# Designing a minibinder against a putative 3-methyladenine DNA glycosylase

The surface in question belongs to a bacterial protein, a putative 3-methyladenine DNA glycosylase. It takes in the N-terminal segment, several strands with their adjoining loops, and part of a helix. A 65-residue minibinder covers it with its first two helices.

Target sequence: MTDSATGSTLPVAFFQRPAEDVARALLGMTVVSRIRGTLTAGRIVETEAYLGAVDPAAHAYRHRLHAGNASLYAAPATWYVYRSYGVHWCANLVCQGPEAGAAVLLRALEPLVGLATMRRRRGNRPDRELAAGPGRLTQALGITRSLDGRHMPGARVEVVRAEPVRDADVAVTPRVGITKAADWPLRYVIAESPWVSGGRARRSRANAPGSGGHRR

Starting binder: MSEENKDFLRQLADSLRERAEMYDPGDPAIIRQNQTIVDAVLHALPKTPEGRAEGARFLAEVLAE

A model of the two together, with the target as the first chain:
């Protein structure tokens, strides 16, 4: 009867929750990029939560503020985009409340739209490598510094509602590539997805069908 | 509908044609995923509900070509 949920841009209220809840809820949603007149899109399969001032792995640890992380303290649903290791852009969505410094990192997407563009941007890497990592997905979608600080609803890169991932299909693990708070279980993946970073997700619960219908 | 949005919908059509070469178009999971993709793109264009209906008709025409 109503058709308003799927496909609509996620509202600000979606992000007015703790980062761990947002990170879990973002799985399965679609990122749509219209950067530089080119349409690319992917399904979110992997996220990480960063909890703000209390989190030793977060850029906002102890309320740290500098020119490079100012967007992290903006309103929920603001893009925070920073350059990692001088090489890659990492895209985050601010959560919880303004000044909280809490955010969710997008770590991997299943490529859906604009694969020819993604291949070109990614140097013709295999399709499984197009968006399977935080720096890979930003390159595939054309995300750079210009997105930093933009409010996600109405921006050139938006996150839209798609079918939620069932709890049985979610795995929770420690975050990748950090040395502090390294055992905190703040990485969320769609289990069994071949599109997660670093290869395959850990097992899902029983009753997963074989691999016959997906990624063929 | 703007020329920019028509161009995005042509790009979507190209992607759907590529997907038809990569996957079995009769697979129910692919059909559902394609519908999700179409919905996401139509709603990401800054349009009213009427504009989304116009976009859907334009996409159908491009795919029929």
């Amino acid at each position: 009867m109503t058709d308003s949920a799927t496909g609509s841009t996620l509202p600000v209220a979606f992000f007015q929750r703790p980062a761990e809840d947002v990170a879990r809820a973002l799985l399965g949603m679609t990122v749509v990029s219209r950067i530089r007149g080119t349409l690319t899109a992917g399904r979110i399969v992997e996220t990480e939560a960063y909890l703000g001032a209390v989190d030793p792995a977060a850029h906002a640890y102890r309320h740290r503020l500098h020119a490079g992380n100012a967007s992290l303290y903006a309103a929920p649903a603001t893009w925070y985009v920073y350059r990692s290791y001088g090489v890659h852009w990492c895209a985050n969505l601010v959560c919880q409340g303004p000044e909280a410094g809490a955010a969710v990192l997008l770590r991997a997407l299943e490529p859906l739209v604009g694969l020819a563009t993604m291949r070109r941007r990614r140097g013709n890497r295999p399709d499984r490598e197009l968006a399977a990592g935080p720096g890979r997905l930003t390159q595939a979608l054309g995300i750079t510094r210009s997105l930093d600080g933009r409010h996600m609803p109405g921006a050139r890169v938006e996150v839209v509602r798609a079918e939620p991932v069932r709890d049985a299909d979610v795995a929770v693990t420690p975050r990748v590539g950090i040395t502090k708070a390294a055992d905190w279980p703040l990485r969320y993946v769609i289990a069994e997805s071949p599109w997660v970073s670093g290869g395959r997700a850990r097992r899902s619960r029983a009753n997963a069908p074989g691999s016959g219908g997906h990624r063929r | 509908m703007s020329e920019e949005n028509k161009d995005f919908l042509r790009q979507l059509a190209d992607s759907l044609r590529e997907r038809a070469e990569m996957y079995d178009p009769g697979d129910p999971a692919i059909i559902r995923q394609n519908q999700t993709i179409v919905d996401a793109v139509l709603h990401a264009l800054p349009k009213t509900p009427e504009g989304r209906a116009e976009g859907a008709r334009f996409l159908a025409e491009v795919l029929a070509e």

All structures and binding verdicts here are computed, and none has been checked by experiment. Each candidate is made from, and compared with, the template: the best design so far.

## 1. Ala29Lys + Asp39Asn

In the binder's second helix, Ala29 has no lasting contact with the target, and Asp39 only grazes the target's Thr6 and Gly7. Can such peripheral positions matter?

Prediction: The candidate is predicted to bind far better and becomes the template. Lys29 makes no steady contact and Asn39 grazes the same residues, so contacts do not explain the gain. Shedding negative charge near the target's Asp3 may help, but neither change is tested alone.

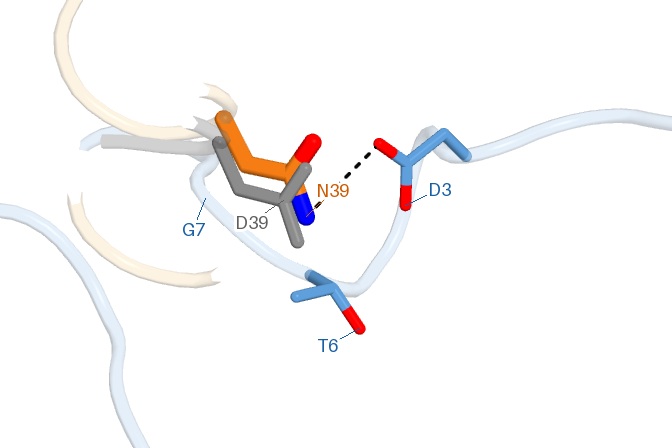
Asp39Asn beside the target's Asp3, Thr6 and Gly7, with the old side chain gray, the new one orange and target residues blue. In every panel, a dashed line is a polar contact in that particular model; the text counts only contacts that most of the models share.

## 2. His43Lys + Ala44Val

Further along the second helix, His43 rests on the target's Gly7 and Ser8, and Ala44 on its Val32. What do a flexible cation and a branched side chain do here?

Prediction: This pair is predicted to be damaging. Lys43 keeps only the Gly7 contact, while Val44 touches both Val32 and the target's Glu158. Losing the histidine ring or crowding position 44 could be responsible.

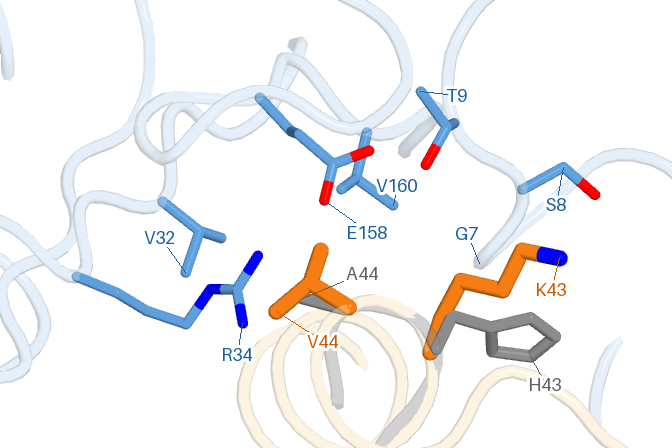
His43Lys + Ala44Val near the target's Gly7, Ser8, Val32 and Glu158.

## 3. Ser15His + Asn39Leu

Ser15, in the first helix, lies against the target's Val113 and hydrogen bonds to the backbone of its Gly114. Asn39 brushes the target's Thr6 and Gly7. How do larger residues fare?

Prediction: Much worse binding is predicted. Leu39 packs against Thr6, and His15 still meets Val113, but the hydrogen bond is gone. A small hydroxyl probably reaches that backbone more easily than a ring can, though Leu39 may share the blame.

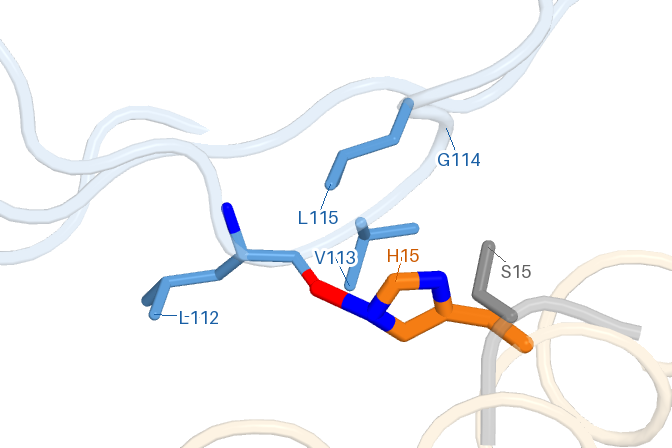
Ser15His beside the target's Val113 and Gly114.

## 4. Gln11Glu + Arg19Ser

In the first helix, Gln11 hydrogen bonds to the backbone of the target's Gly37 and Leu39 and packs against its Thr38 and Leu39. Arg19 skims the target's Leu112. Can an acid stand in for the amide, alongside a shorter residue at 19?

Prediction: The changes are predicted to be severely damaging, and the binder cannot be placed reliably. Glutamate has glutamine's shape but lacks its hydrogen bond donor, which may be what this backbone needs. The share due to Ser19 is unknown.

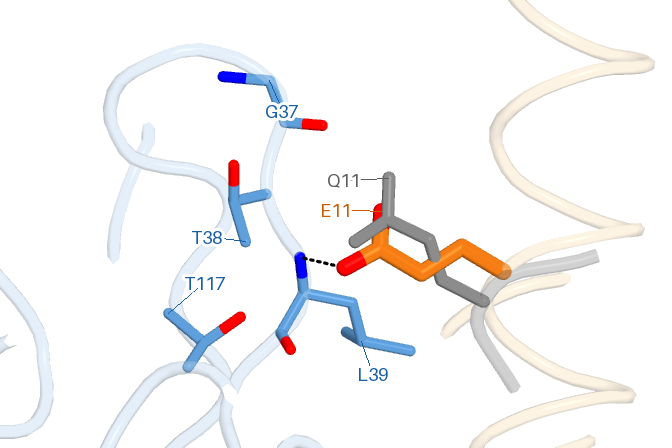
Gln11Glu with the target's Gly37, Thr38 and Leu39.

## 5. Asn39Asp + His43Arg

Both binder positions face the target's N-terminal segment, Asn39 lightly touching Thr6 and Gly7, and His43 lying on Gly7 and Ser8. What happens with opposite charges one helical turn apart?

Prediction: The candidate is predicted to bind much worse. Asp39 keeps the light contacts, while Arg43 retains only Ser8. The binder's Gln33 loses its hydrogen bond to the target's Glu110, and gains elsewhere, including a salt bridge from binder Arg32 to target Glu163, do not compensate. The result fits a preference for Asn39 without isolating it.

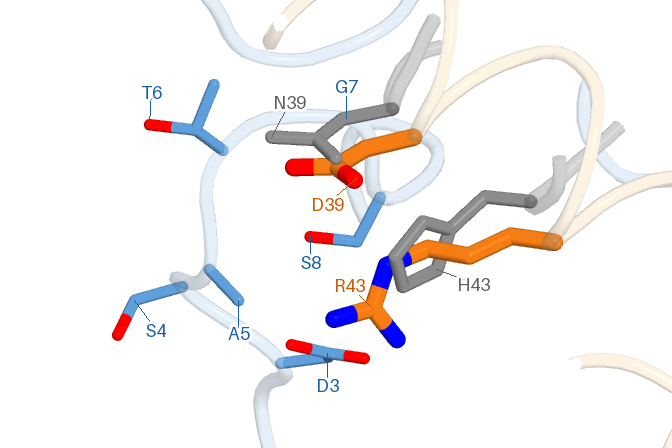
Asn39Asp + His43Arg along the target's Asp3 to Ser8.

## 6. Gln11Tyr + Arg19Lys

Gln11 holds the backbone of the target's Gly37 and Leu39, while Arg19 sits at the edge of its Leu112. How about an aromatic donor at 11, with the positive charge kept at 19?

Prediction: The pair is predicted to be highly damaging, again with no dependable placement of the binder. Tyrosine's rigid ring probably cannot reproduce the amide's hydrogen bond geometry, although Lys19 may also contribute.

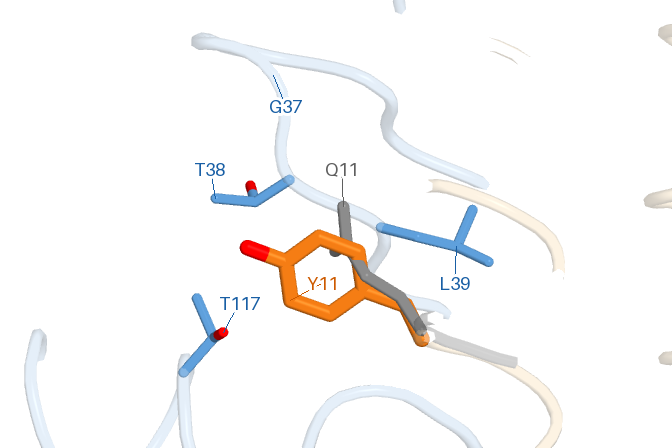
Gln11Tyr with the target's Gly37, Thr38 and Leu39.

## 7. Ala44Leu + Leu45Tyr

At the end of the second helix, Ala44 packs against the target's Val32, and Leu45 just reaches its Arg34. What does extra bulk do?

Prediction: Worse binding is predicted. Leu44 leaves Val32 and only grazes the target's Arg34 and Glu158, while Tyr45 finds no steady partner. The binder's Arg32 and Thr36 gain contacts, to no net benefit. Together with Val44, this suggests limited room at 44, though both enlargements come with a second change.

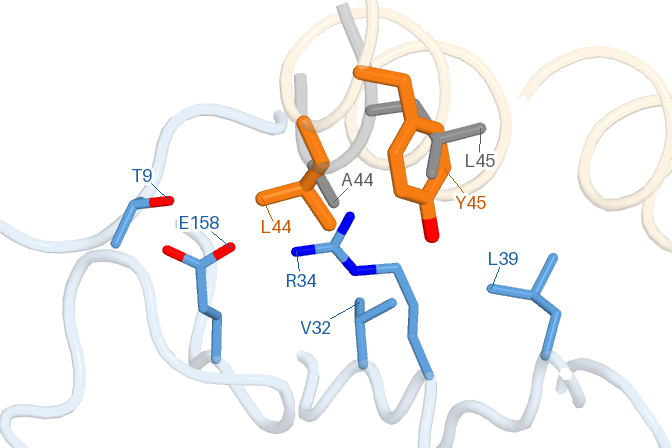
Ala44Leu + Leu45Tyr near the target's Val32, Arg34 and Glu158.

## 8. Phe8Gln + His43Gln

Phe8, in the first helix, spreads across the target's Arg34, Gly37, Thr38 and Leu39. His43 covers the target's Gly7 and Ser8. Can amides replace both rings?

Prediction: This candidate is predicted to bind far worse. Gln8 hydrogen bonds to Arg34 and the Gly37 backbone, and Gln43 touches only Ser8. The binder's Arg19 and Arg32 gain contacts, but its Gln33 releases the target's Glu110. The new hydrogen bonds seem a poor exchange for broad aromatic packing.

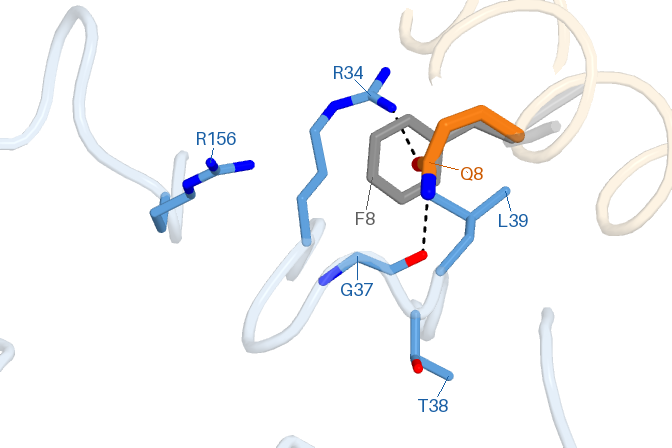
Phe8Gln against the target's Arg34, Gly37, Thr38 and Leu39.

## 9. Gln11Ala

Gln11 both bonds to and packs against the target's loop from Gly37 to Leu39. What if it alone becomes alanine, a good helix former?

Prediction: The change is predicted to be strongly damaging. Ala11 makes only faint contact with Leu39, and the backbone hydrogen bonds vanish. New contacts from the binder's Arg32 and Thr36 do not make up for it. This single change isolates Gln11, which appears to anchor the first helix through its reach and its amide.

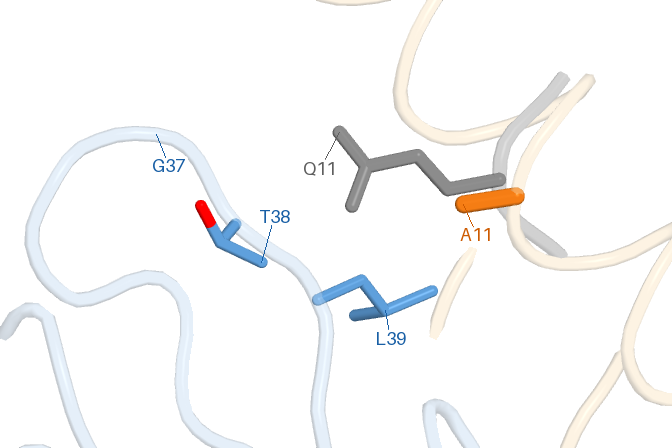
Gln11Ala opposite the target's Gly37, Thr38 and Leu39.

## 10. Glu4Leu + His43Lys

Glu4, early in the first helix, forms a salt bridge with the target's Arg156, while His43 packs on its Gly7 and Ser8. What follows from removing one charge and adding another?

Prediction: Binding is predicted to be much worse. Leu4 has no stable contact. Lys43 now hydrogen bonds to the target's Ser8 and the backbone of its Ser4 and Thr6, and the binder's Arg19 and Arg32 add contacts. The lost salt bridge is a likely cost, but Lys43 also appears in the weaker candidate 2.

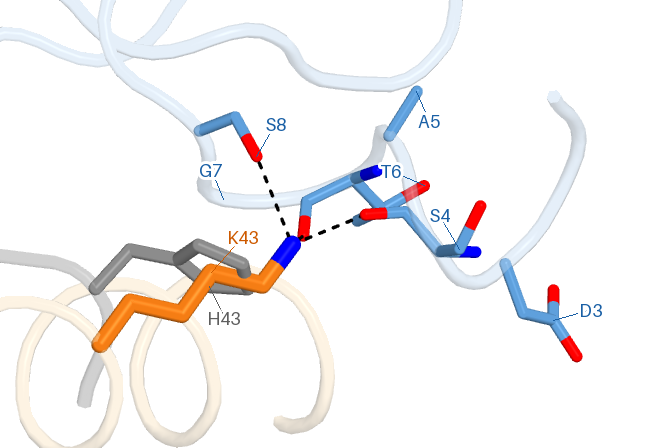
His43Lys along the target's N-terminal segment, including Ser4, Thr6 and Ser8.

## 11. Arg19Ile

The binder's Arg19 has only marginal contact with the target's Leu112. Does a hydrophobic side chain suit that neighbor?

Prediction: The change is predicted to be damaging. Ile19 gets no firmer hold on Leu112, and the binder's Gln33 loses its hydrogen bond to the target's Glu110. Arg19 may support the interface indirectly, which would also fit the candidates carrying Ser19 and Lys19.

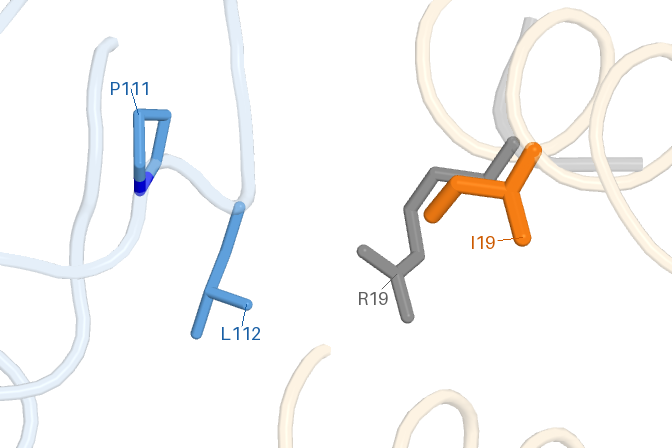
Arg19Ile near the target's Pro111 and Leu112.

## 12. Phe8Asp + Met22Asn

In the first helix, Phe8 covers the target's Arg34 and Gly37 to Leu39, and Met22 lies on its Leu115. Can short polar residues do these jobs?

Prediction: The pair is predicted to bind far worse. Asp8 forms a salt bridge with Arg34 but gives up the packing, and Asn22 loses touch with the target. The binder's Arg32 and Thr36 again gain contacts. As with Gln8, a polar interaction apparently cannot repay lost nonpolar surface, though here two sites lose it together.

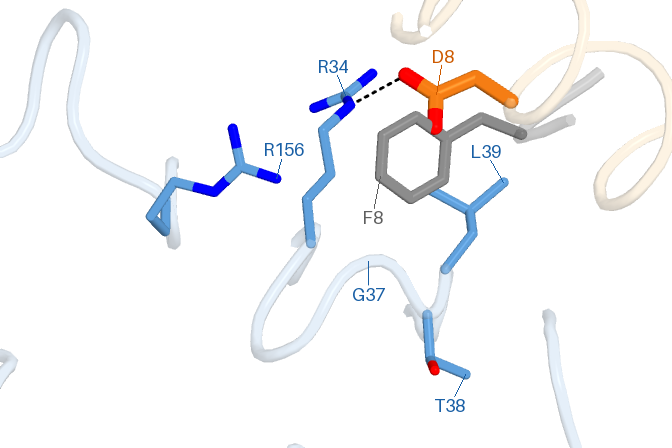
Phe8Asp with the target's Arg34, Gly37, Thr38 and Leu39.

## 13. Glu18Gln

Glu18, in the first helix, pairs with the target's Arg119. Is it the shape or the charge that counts?

Prediction: The change is predicted to be very damaging. Gln18 is nearly the same size, yet holds no steady contact. With nothing else altered, the likeliest explanation is the loss of the negative charge that makes the salt bridge.

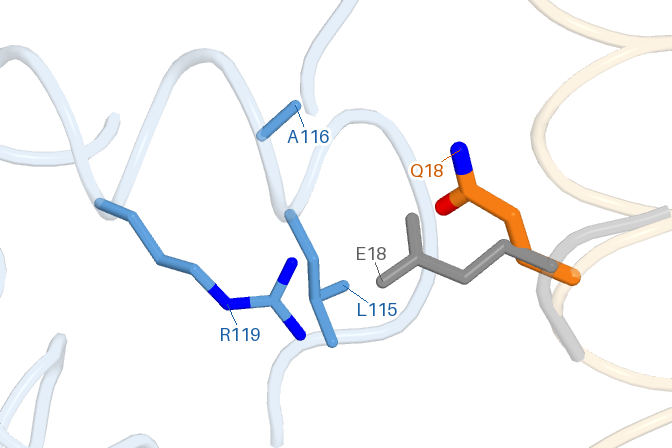
Glu18Gln near the target's Leu115, Ala116 and Arg119.

## 14. Thr36Ile + Glu65Gln

Thr36, in the second helix, packs against the target's Ala162. Glu65, at the binder's C-terminus, has no lasting contact. What comes of making one nonpolar and the other neutral?

Prediction: The pair is predicted to be advantageous and becomes the template. Ile36 packs against the target's Glu163, which also forms a salt bridge with the binder's Arg32, while Gln65 remains unengaged. Isoleucine may fit the nonpolar part of Glu163 well, but the two changes cannot be separated. The salt bridge alone is no explanation, since several weaker candidates have it too.

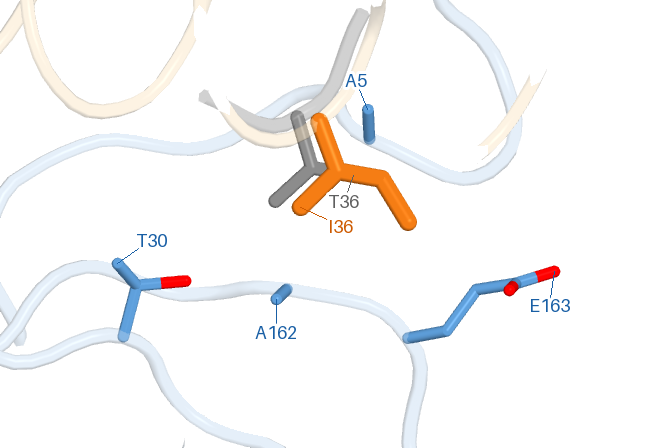
Thr36Ile beside the target's Ala162 and Glu163.

## 15. Arg17Lys + Arg57Glu

Neither Arg17, in the first helix, nor Arg57, in the third, keeps contact with the target. Do their identities matter?

Prediction: The candidate is predicted to bind worse. Neither new residue engages the target, so contacts offer no explanation. The charge reversal at 57 might affect the binder's fold or its overall electrostatics.

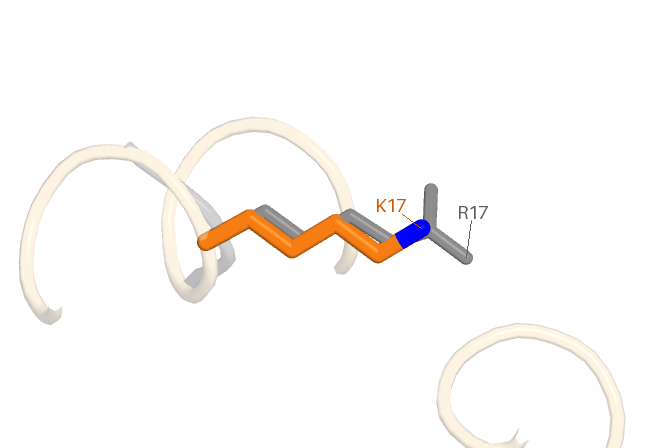
Arg17Lys, with no target residue close enough to be drawn.

## 16. Pro46Phe

Pro46 sits in the loop after the binder's second helix, without steady target contact. What does an aromatic residue do there?

Prediction: Better binding is predicted, and the change is kept. Phe46 has no steady contact either, but others shift. The binder's Arg32 gains a salt bridge to the target's Asp3, the hydrogen bond to the target's Gly7 backbone passes from binder His43 to Asn39, and binder Lys47 loses a salt bridge to target Glu158. Removing proline may let the second helix settle differently.

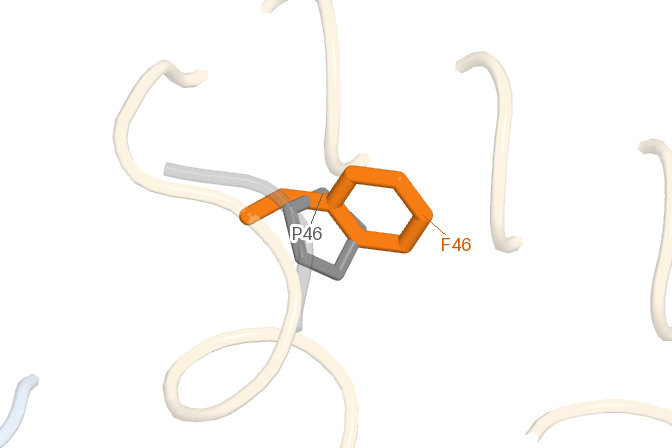
Pro46Phe, with no target residue near enough to be shown.

## The resulting design

Candidate 16 is the best overall, carrying Ala29Lys + Thr36Ile + Asp39Asn + Pro46Phe + Glu65Gln. It is predicted to bind far better than the starting binder, with a confidently modelled interface.

Final binder: MSEENKDFLRQLADSLRERAEMYDPGDPKIIRQNQIIVNAVLHALFKTPEGRAEGARFLAEVLAQ

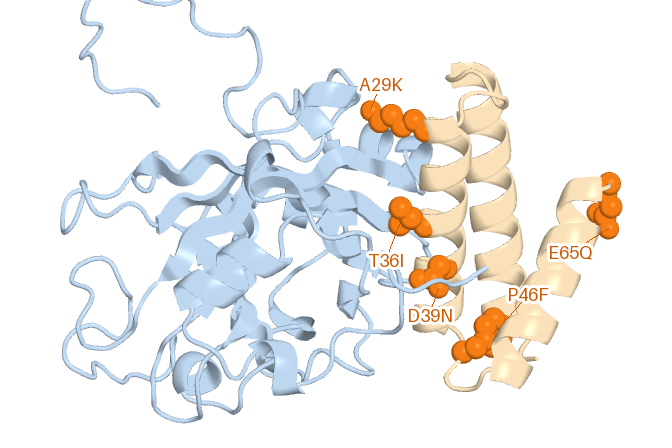
The whole final complex, with the target pale blue, the binder pale orange and side chains that differ from the start as orange spheres.

## What does this target want?

On the binder's first helix, the predictions most clearly favor Gln11, whose amide bonds to the target's Gly37 and Leu39 backbone, and a negative charge at 18 facing the target's Arg119. Paired changes also support an aromatic ring at 8, a small hydroxyl at 15, an acid at 4 for the target's Arg156, and nonpolar Met22 on the target's Leu115. Arg19 is favored over isoleucine despite its slight contact.

On the second helix, the favored design has nonpolar Ile36, neutral Asn39, His43 against the target's N-terminal segment and a small Ala44, though none is tested alone. Its Arg32 pairs with the target's Asp3 and Glu163, and its Gln33 bonds to the target's Glu110. Binder residues Leu12, Ile37, Ala40 and Val41 supply nonpolar packing and are never varied. In the following loop, phenylalanine is favored over proline at 46.

The predictions argue against replacing Gln11, neutralizing Glu18, trading nonpolar packing for polar contacts, and adding bulk at 15 or 44. They also caution against judging a design by its new contacts alone, since many weaker candidates gain some.